Designing a nanobody against an MmcQ/YjbR family DNA-binding protein

The target, an MmcQ/YjbR family DNA-binding protein: MSYEQVISKIVREEGVEHSTMMSTPCIRYKGQFMSMMFDRENALIIKVSADRVNELIAQGRGLEFNFTKKRFKEWVLIPLDYEADYESYIYEALEYAKTKA

The starting binder, a nanobody (VHH): QVQLQESGGGLVQPGGSLRLSCAASGFTFDDYFMSWVRQAPEKGLEWVSTIFPDGRYTYYKDSVKGRFTVSRDNAKNTLYLQMNSLKPEDAAQYYCARFNLDLVDNYEKAFDLRGQGTQVTVSS

Here is the predicted structure of the unmutated complex.
């Protein structure tokens, strides 16, 4: 599913809402950042555990968020090539956000 | 001490230009997204522009696109805003702001540092 298709469904989940980050559309769970499209890199950003980020990168499914010297341990880029799996990844981000709420 | 200091504001005529500077000290400047925000009297803060830590990408409020250019010099720990074709509605106190992505889950706290601002006045 495309990002837009997934968010049209997931915002019906309790606590999930449309939001923005630096005027870019995103989704949050009770204020907790979940996911956004990073159009400049043709990739989805999701927030998941640091272990899951490392796992996704090791599997070749994820790319490091490398726009600082400091690594963001809980952010991973999922290339548009894996758009078919975006629903699963965005629901992973929801479950992670629930553990932090 | 952790600090942001804006400068370069002033009085200009409509259509004029100003270049704002923001000097950062006391933290690792190139770890952070940096933003310009502004506040007109009796109004809330308004986001204007954001630049990535490495300068690779910039984002602008629609009403300033094509007129304003944000840039940074990480060797000098300095953020800039070139403002061209200024309009009366651009008059405001301009602040540079540090965006702390580690605090993204508390969006109101993600802008965790700003300076005292510099005044831009546009008079016909």
């Amino acid at each position: 599913m495309s990002y837009e298709q997934v968010i049209s469904k997931i915002v019906r989940e309790e606590g999930v809402e449309h939001s923005t980050m630096m005027s870019t559309p995103c989704i949050r769970y009770k204020g907790q950042f979940m996911s956004m499209m990073f159009d400049r890199e043709n990739a989805l950003i999701i927030k998941v555990s640091a272990d899951r980020v490392n796992e996704l990168i090791a599997q070749g499914r994820g790319l490091e968020f490398n726009f600082t010297k400091k690594r963001f341990k809980e952010w991973v880029l999922i290339p548009l090539d894996y758009e078919a799996d975006y629903e699963s990844y965005i629901y992973e981000a929801l479950e992670y956000a629930k553990t932090k709420a | 001490q952790v600090q942001l200091q804006e400068s370069g504001g002033g009085l200009v005529q409509p259509g004029g230009s100003l270049r704002l500077s923001c000097a950062a000290s006391g933290f690792t400047f190139d770890d952070y997204f940096m933003s310009w925000v502004r506040q007109a009297p009796e109004k809330g803060l308004e986001w204007v522009s954001t630049i990535f830590p490495d300068g690779r990408y910039t984002y602008y409020k629609d009403s300033v696109k094509g007129r304003f250019t944000v840039s940074r010099d990480n060797a000098k720990n300095t953020l800039y805003l070139q403002m061209n074709s200024l309009k009366p509605e651009d008059a405001a106190q301009y602040y540079c702001a540090r965006f702390n992505l580690d605090l993204v889950d508390n969006y109101e706290k993600a802008f965790d540092l700003r300076g005292q601002g510099t005044q831009v006045t546009v008079s016909s």

The site combines hydrophobic target residues (M21, M22, F38, F67, F72, W75) with charged ones, including the basic loop stretch K69, K70 and R71. At the start, the binder's CDR1 reaches target K69 and M22, CDR2 covers F38, R40 and F67, and CDR3 lies against M21, F72 and W75. Numbering is sequential along each chain and follows no antibody scheme. All structures and outcomes here are computed predictions, plausible but untested by experiment.

Round 1. The CDR3 swap K109R leaves predicted affinity about the same. Neither lysine nor arginine keeps a contact with the target here. Binder D102 loses its salt bridge to target K70 at no apparent cost, and the starting design stays.

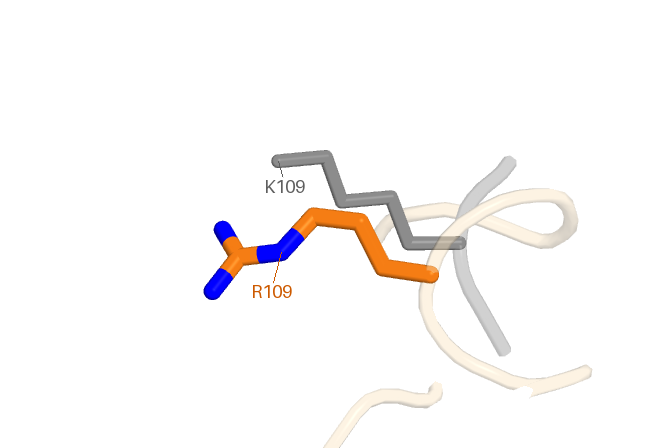
The K109R swap, old side chain gray and new one orange, with no target residue (blue in other close-ups) near enough to draw. In every panel, a dashed line is a polar contact in that particular model; the text follows the consensus of the predictions, so the two can differ.

Round 2. With P53W in CDR2 and Y107N in CDR3, the design ranks lower, and both swaps are dropped. The proline rests against target T68, while the tyrosine only grazes T20, M21, M22 and R28. The variant cannot be placed reliably on the target, and this round cannot separate the two effects.

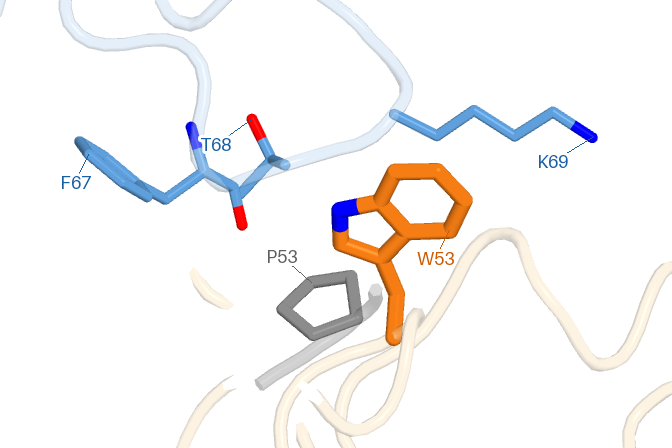
The P53W swap with target F67, T68 and K69.

Round 3. D54F, in CDR2, gives a poorer predicted binder and is not kept. The aspartate only brushes target F67. An aromatic neighbour might seem to suit that ring, but the variant's position is too uncertain to explain the loss through contacts.

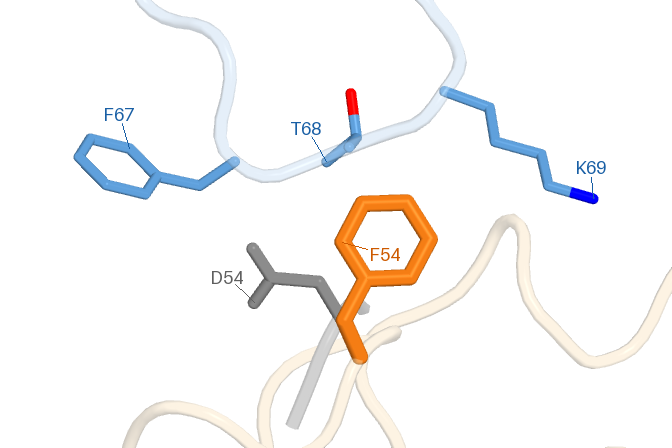
The D54F swap with target F67, T68 and K69.

Round 4. After D30Y in CDR1, predicted affinity is higher, making this the best design so far. Tyrosine gives up the salt bridge to target K69 but still lies against that lysine. Binder D31 gains a hydrogen bond from its backbone to target T68, and binder D54 settles against F67, so the benefit may be indirect.

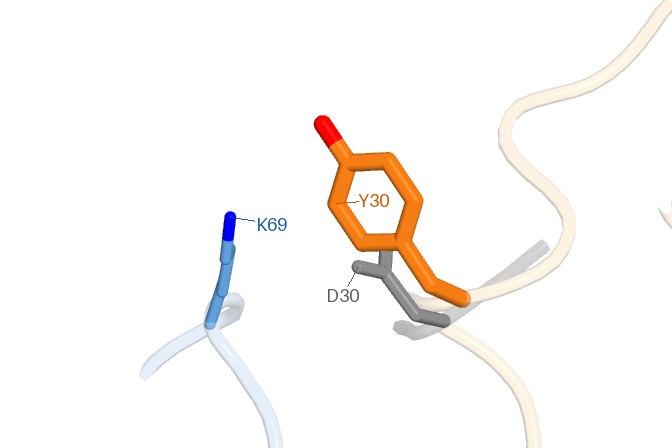
The D30Y swap with target K69.

Round 5. The CDR1 variant D31P is predicted to bind far worse and is discarded. D31 bonds to target T68 through its backbone, whereas the variant has no dependable bound arrangement. Proline lacks an amide hydrogen and restricts the backbone, either of which could upset this loop.

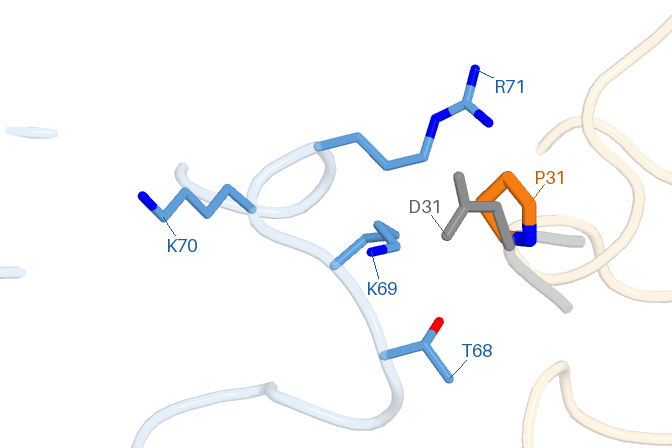
The D31P swap with target T68, K69, K70 and R71.

Round 6. Y32D in CDR1, together with K109R, ranks higher, and both carry forward. Y32 has no lasting target contact, but D32 forms a salt bridge with target K70. Binder D31 now touches target K69 and hydrogen-bonds to the backbones of K69 and K70, although binder Y30, F33 and P53 lose their respective contacts with K69, M22 and T68. R109 still has no steady partner and made little difference alone in round 1, so the likely cause is the new acid facing the basic loop.

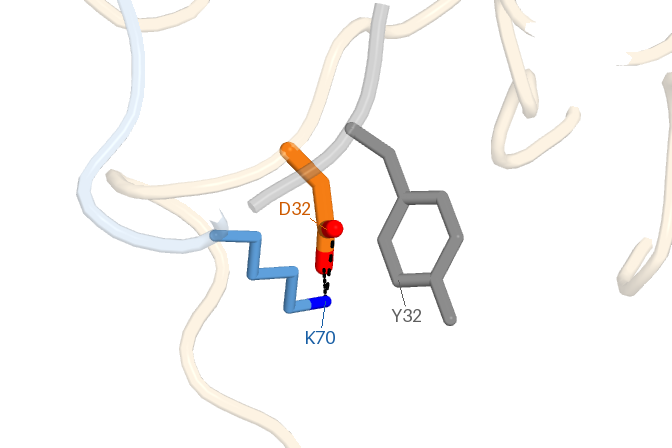
The Y32D swap with target K70.

Round 7. Combining D31L and D32S makes predicted affinity far lower, so both aspartates stay. Leucine still touches target T68 but loses the hydrogen bonds to T68, K69 and K70, and serine cannot replace the K70 salt bridge. Binder F33 also leaves target F72. The basic loop seems to favor carboxylates, though each swap's share of the loss is unknown.

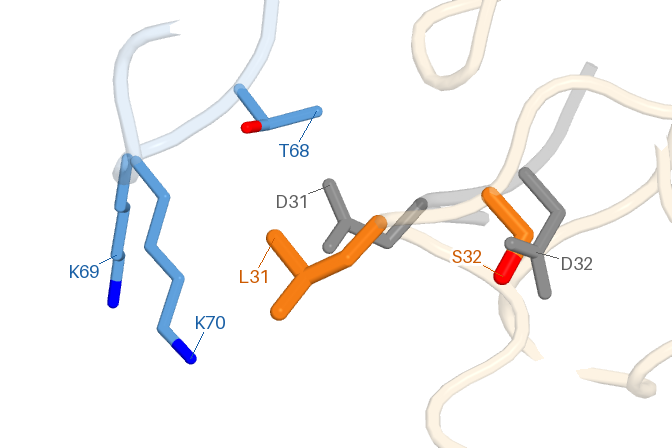
The D31L and D32S swaps with target T68, K69 and K70.

Round 8. D31Q alone is predicted to bind worse and is set aside. Glutamine keeps its backbone bond to target T68 and its contact with K69, but loses the other hydrogen bonds, including those to the K69 and K70 backbones. Binder P53 regains target T68 without making up the difference. A short, charged side chain probably fits this stretch of backbone better than a longer, neutral one.

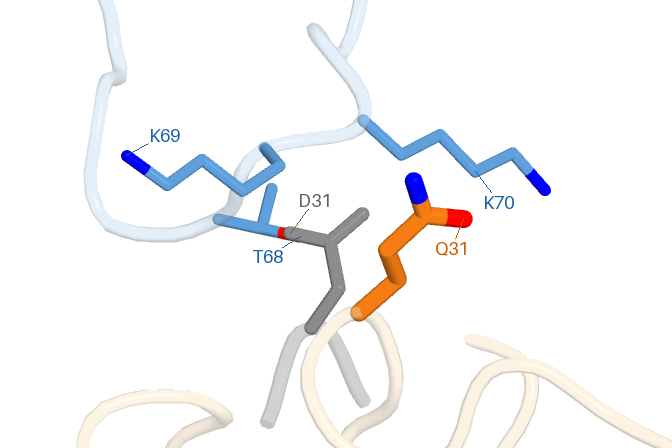
The D31Q swap with target T68, K69 and K70.

Round 9. Y30D, which reverses round 4, yields a better predicted binder and becomes the best design so far. By now the tyrosine only skims target K69, and the restored aspartate holds no steady contact, so contacts do not explain the gain. The preference at position 30 apparently depends on the surrounding sequence, which now includes D32.

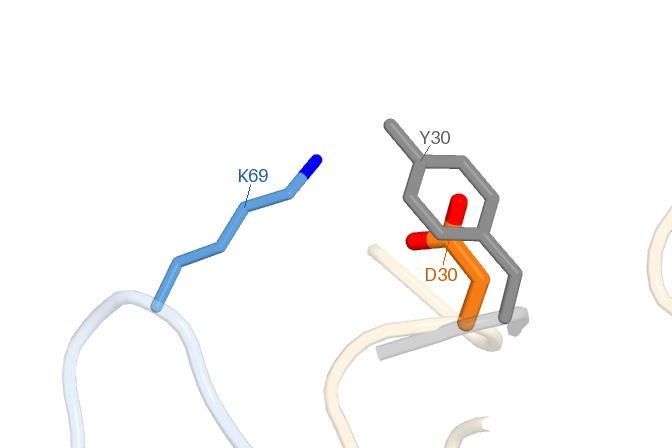
The Y30D swap with target K69.

Round 10. With D105E in CDR3, the ranking is essentially unchanged, and D105 stays. Aspartate sits against target G31, while the longer glutamate meets R28 instead. Either acid seems acceptable here.

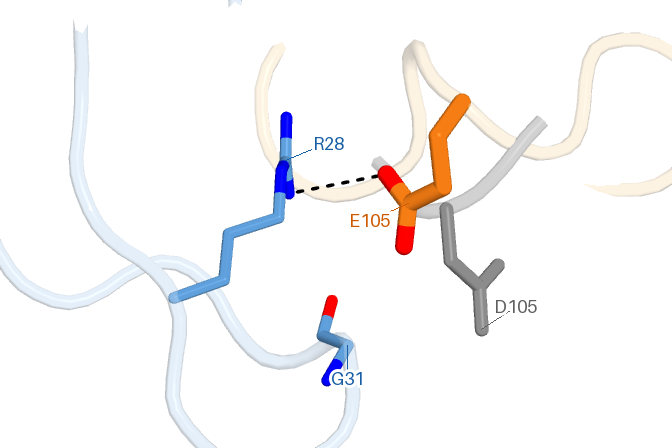
The D105E swap with target R28 and G31.

Round 11. F52V, in CDR2, ranks far lower and is dropped. Binder F52 nestles against target F38 and F67, and with valine the model finds no convincing placement. The small branched side chain probably cannot fill the space beside these two rings.

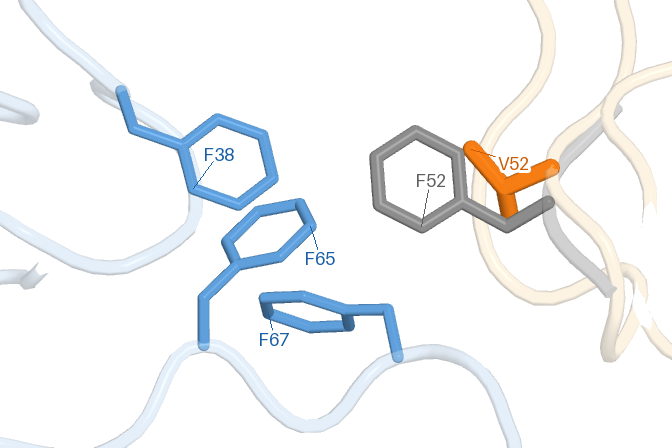
The F52V swap with target F38, F65 and F67.

Round 12. The CDR2 pair F52Q and Y57F gives a far poorer predicted binder, and neither is kept. Both original rings contact target F38 and F67, and Y57 also lies along R40 and hydrogen-bonds to E41. The variant's contacts are uncertain. Losing the ring at 52, the hydroxyl at 57 or both could be responsible.

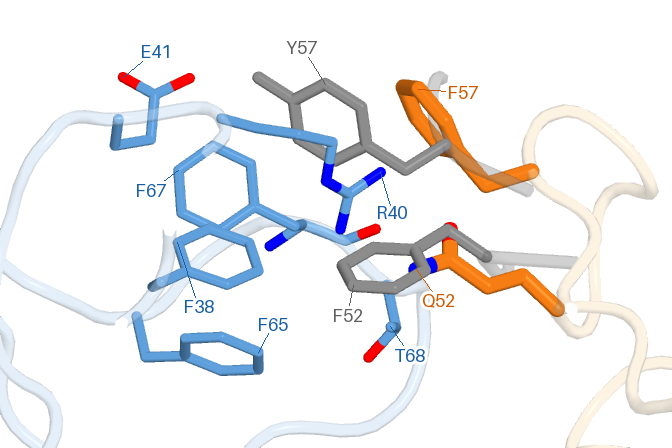
The F52Q and Y57F swaps with target residues including F38, R40, E41 and F67.

Round 13. P53W, this time alone, is predicted to bind far worse, so proline stays. Proline now only grazes target F67 and T68, whereas tryptophan presses on T68 and K69 and hydrogen-bonds to the F67 backbone. Other contacts appear too, including a salt bridge from binder D30 to target K69. However, binder D31 loses its packing against T68 and its bond to the K69 backbone, and D32 loses its salt bridge, which in the best design so far is with target R71. The new contacts seem to be worth less than those they displace.

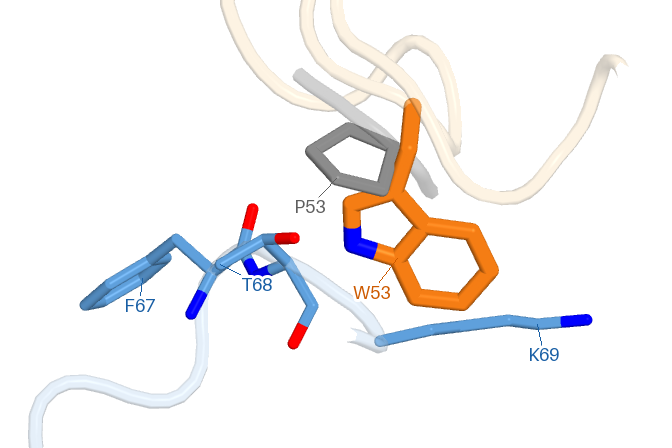
The P53W swap with target F67, T68 and K69.

Round 14. R109N leaves predicted affinity much as it is, and R109 is retained. Neither residue engages the target steadily, which fits the indifference of this CDR3 position in round 1.

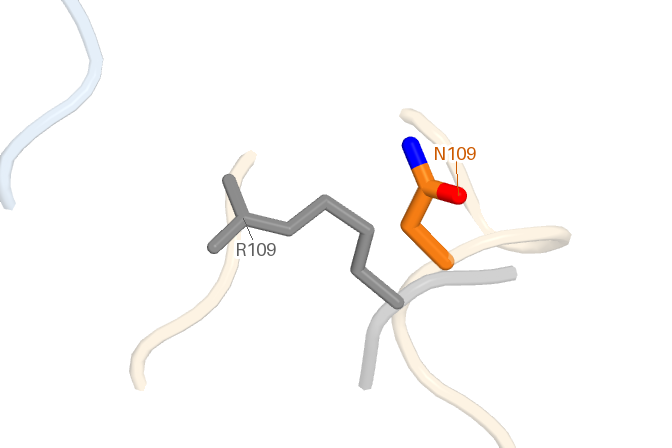
The R109N swap, with no target residue near enough to draw.

Round 15. When F52N joins R56S in CDR2, the design ranks far lower and is discarded. F52 and R56 both lean on target F67, and F52 on F38 as well. The variant has no trustworthy placement. Two small polar residues plausibly leave this aromatic patch poorly covered, but their effects cannot be separated.

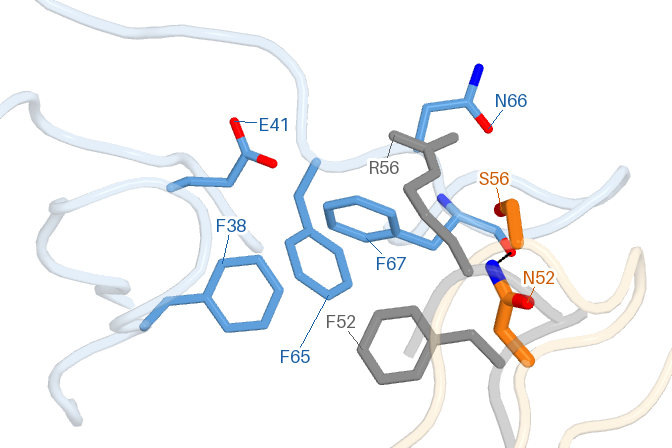
The F52N and R56S swaps with target residues including F38, F65 and F67.

Round 16. Predicted affinity is far lower with F33Y in the binder's CDR1, so phenylalanine stays. It contacts target F65, T68 and F72, while tyrosine keeps only F72. Binder D32 loses its bridge to target R71, and binder Y59 its contact with R40. Gains at binder D105, including a salt bridge to target K47, do not compensate. The added hydroxyl may fit poorly among the target's rings and shift the interface.

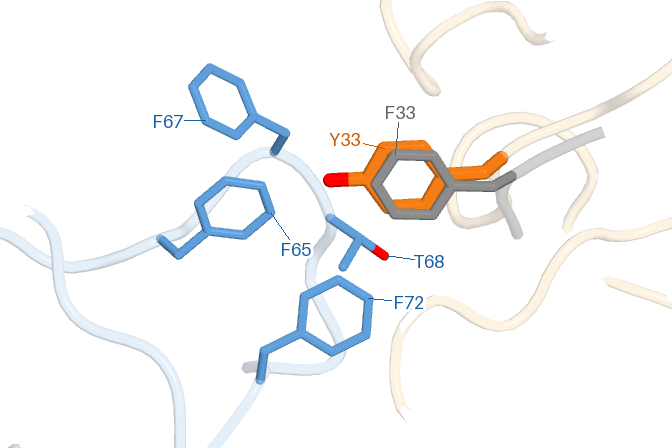
The binder's F33Y swap with target F65, F67, T68 and F72.

Round 17. F52N paired with V104S in CDR3 is predicted to bind far worse and is not adopted. Besides removing the ring that meets target F38 and F67, it replaces a valine that touches target M21 and F33 and bonds through its backbone to R28. No reliable complex emerges. Lost hydrophobic contact is a reasonable explanation, though neither swap is tested alone.

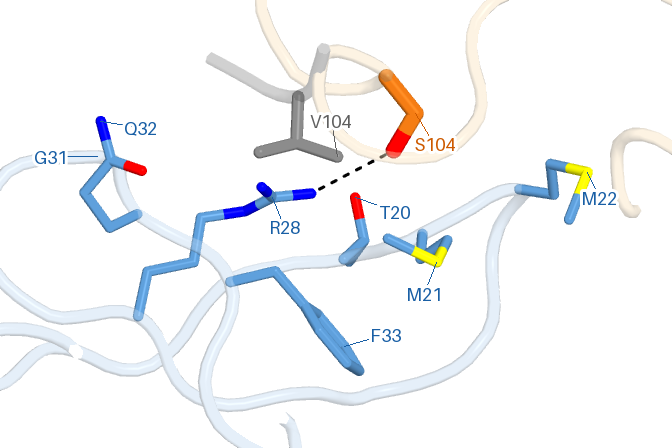
The V104S swap with target residues including M21, R28 and F33.

The best design overall is the one from round 9: QVQLQESGGGLVQPGGSLRLSCAASGFTFDDDFMSWVRQAPEKGLEWVSTIFPDGRYTYYKDSVKGRFTVSRDNAKNTLYLQMNSLKPEDAAQYYCARFNLDLVDNYERAFDLRGQGTQVTVSS

It differs from the start only by Y32D and K109R, yet ranks far higher. Its interface is predicted with moderate confidence.

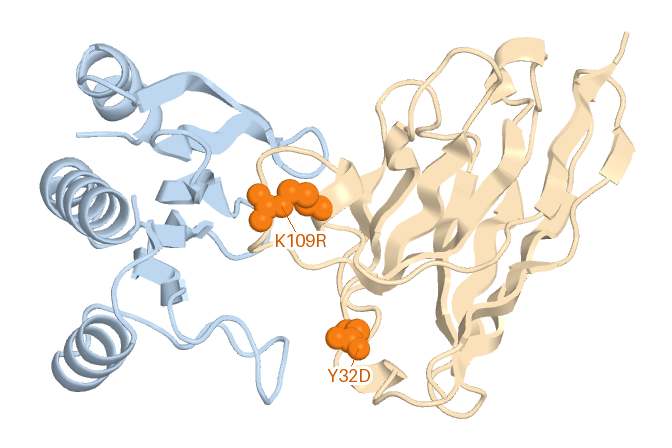
The final complex, with the target pale blue, the binder pale orange and the side chains that differ from the start as orange spheres.

Against this target, the predictions favor short acidic side chains at binder positions 31 and 32, where they meet the backbone and positive charges of the target loop from T68 to R71. They also favor phenylalanine at binder position 33, against target F65 and F72, and at 52, against F38 and F67. Binder R56, Y57, L101, D102 and V104 extend the modelled interface, but their individual importance is untested. Position 105 accepts either acid, 109 tolerates every residue tried, and 30 depends on context. The predictions argue against replacing D31, putting small or polar residues at 52, adding a hydroxyl at 33, or placing bulky aromatics at 53 or 54, even where a larger side chain makes new contacts of its own.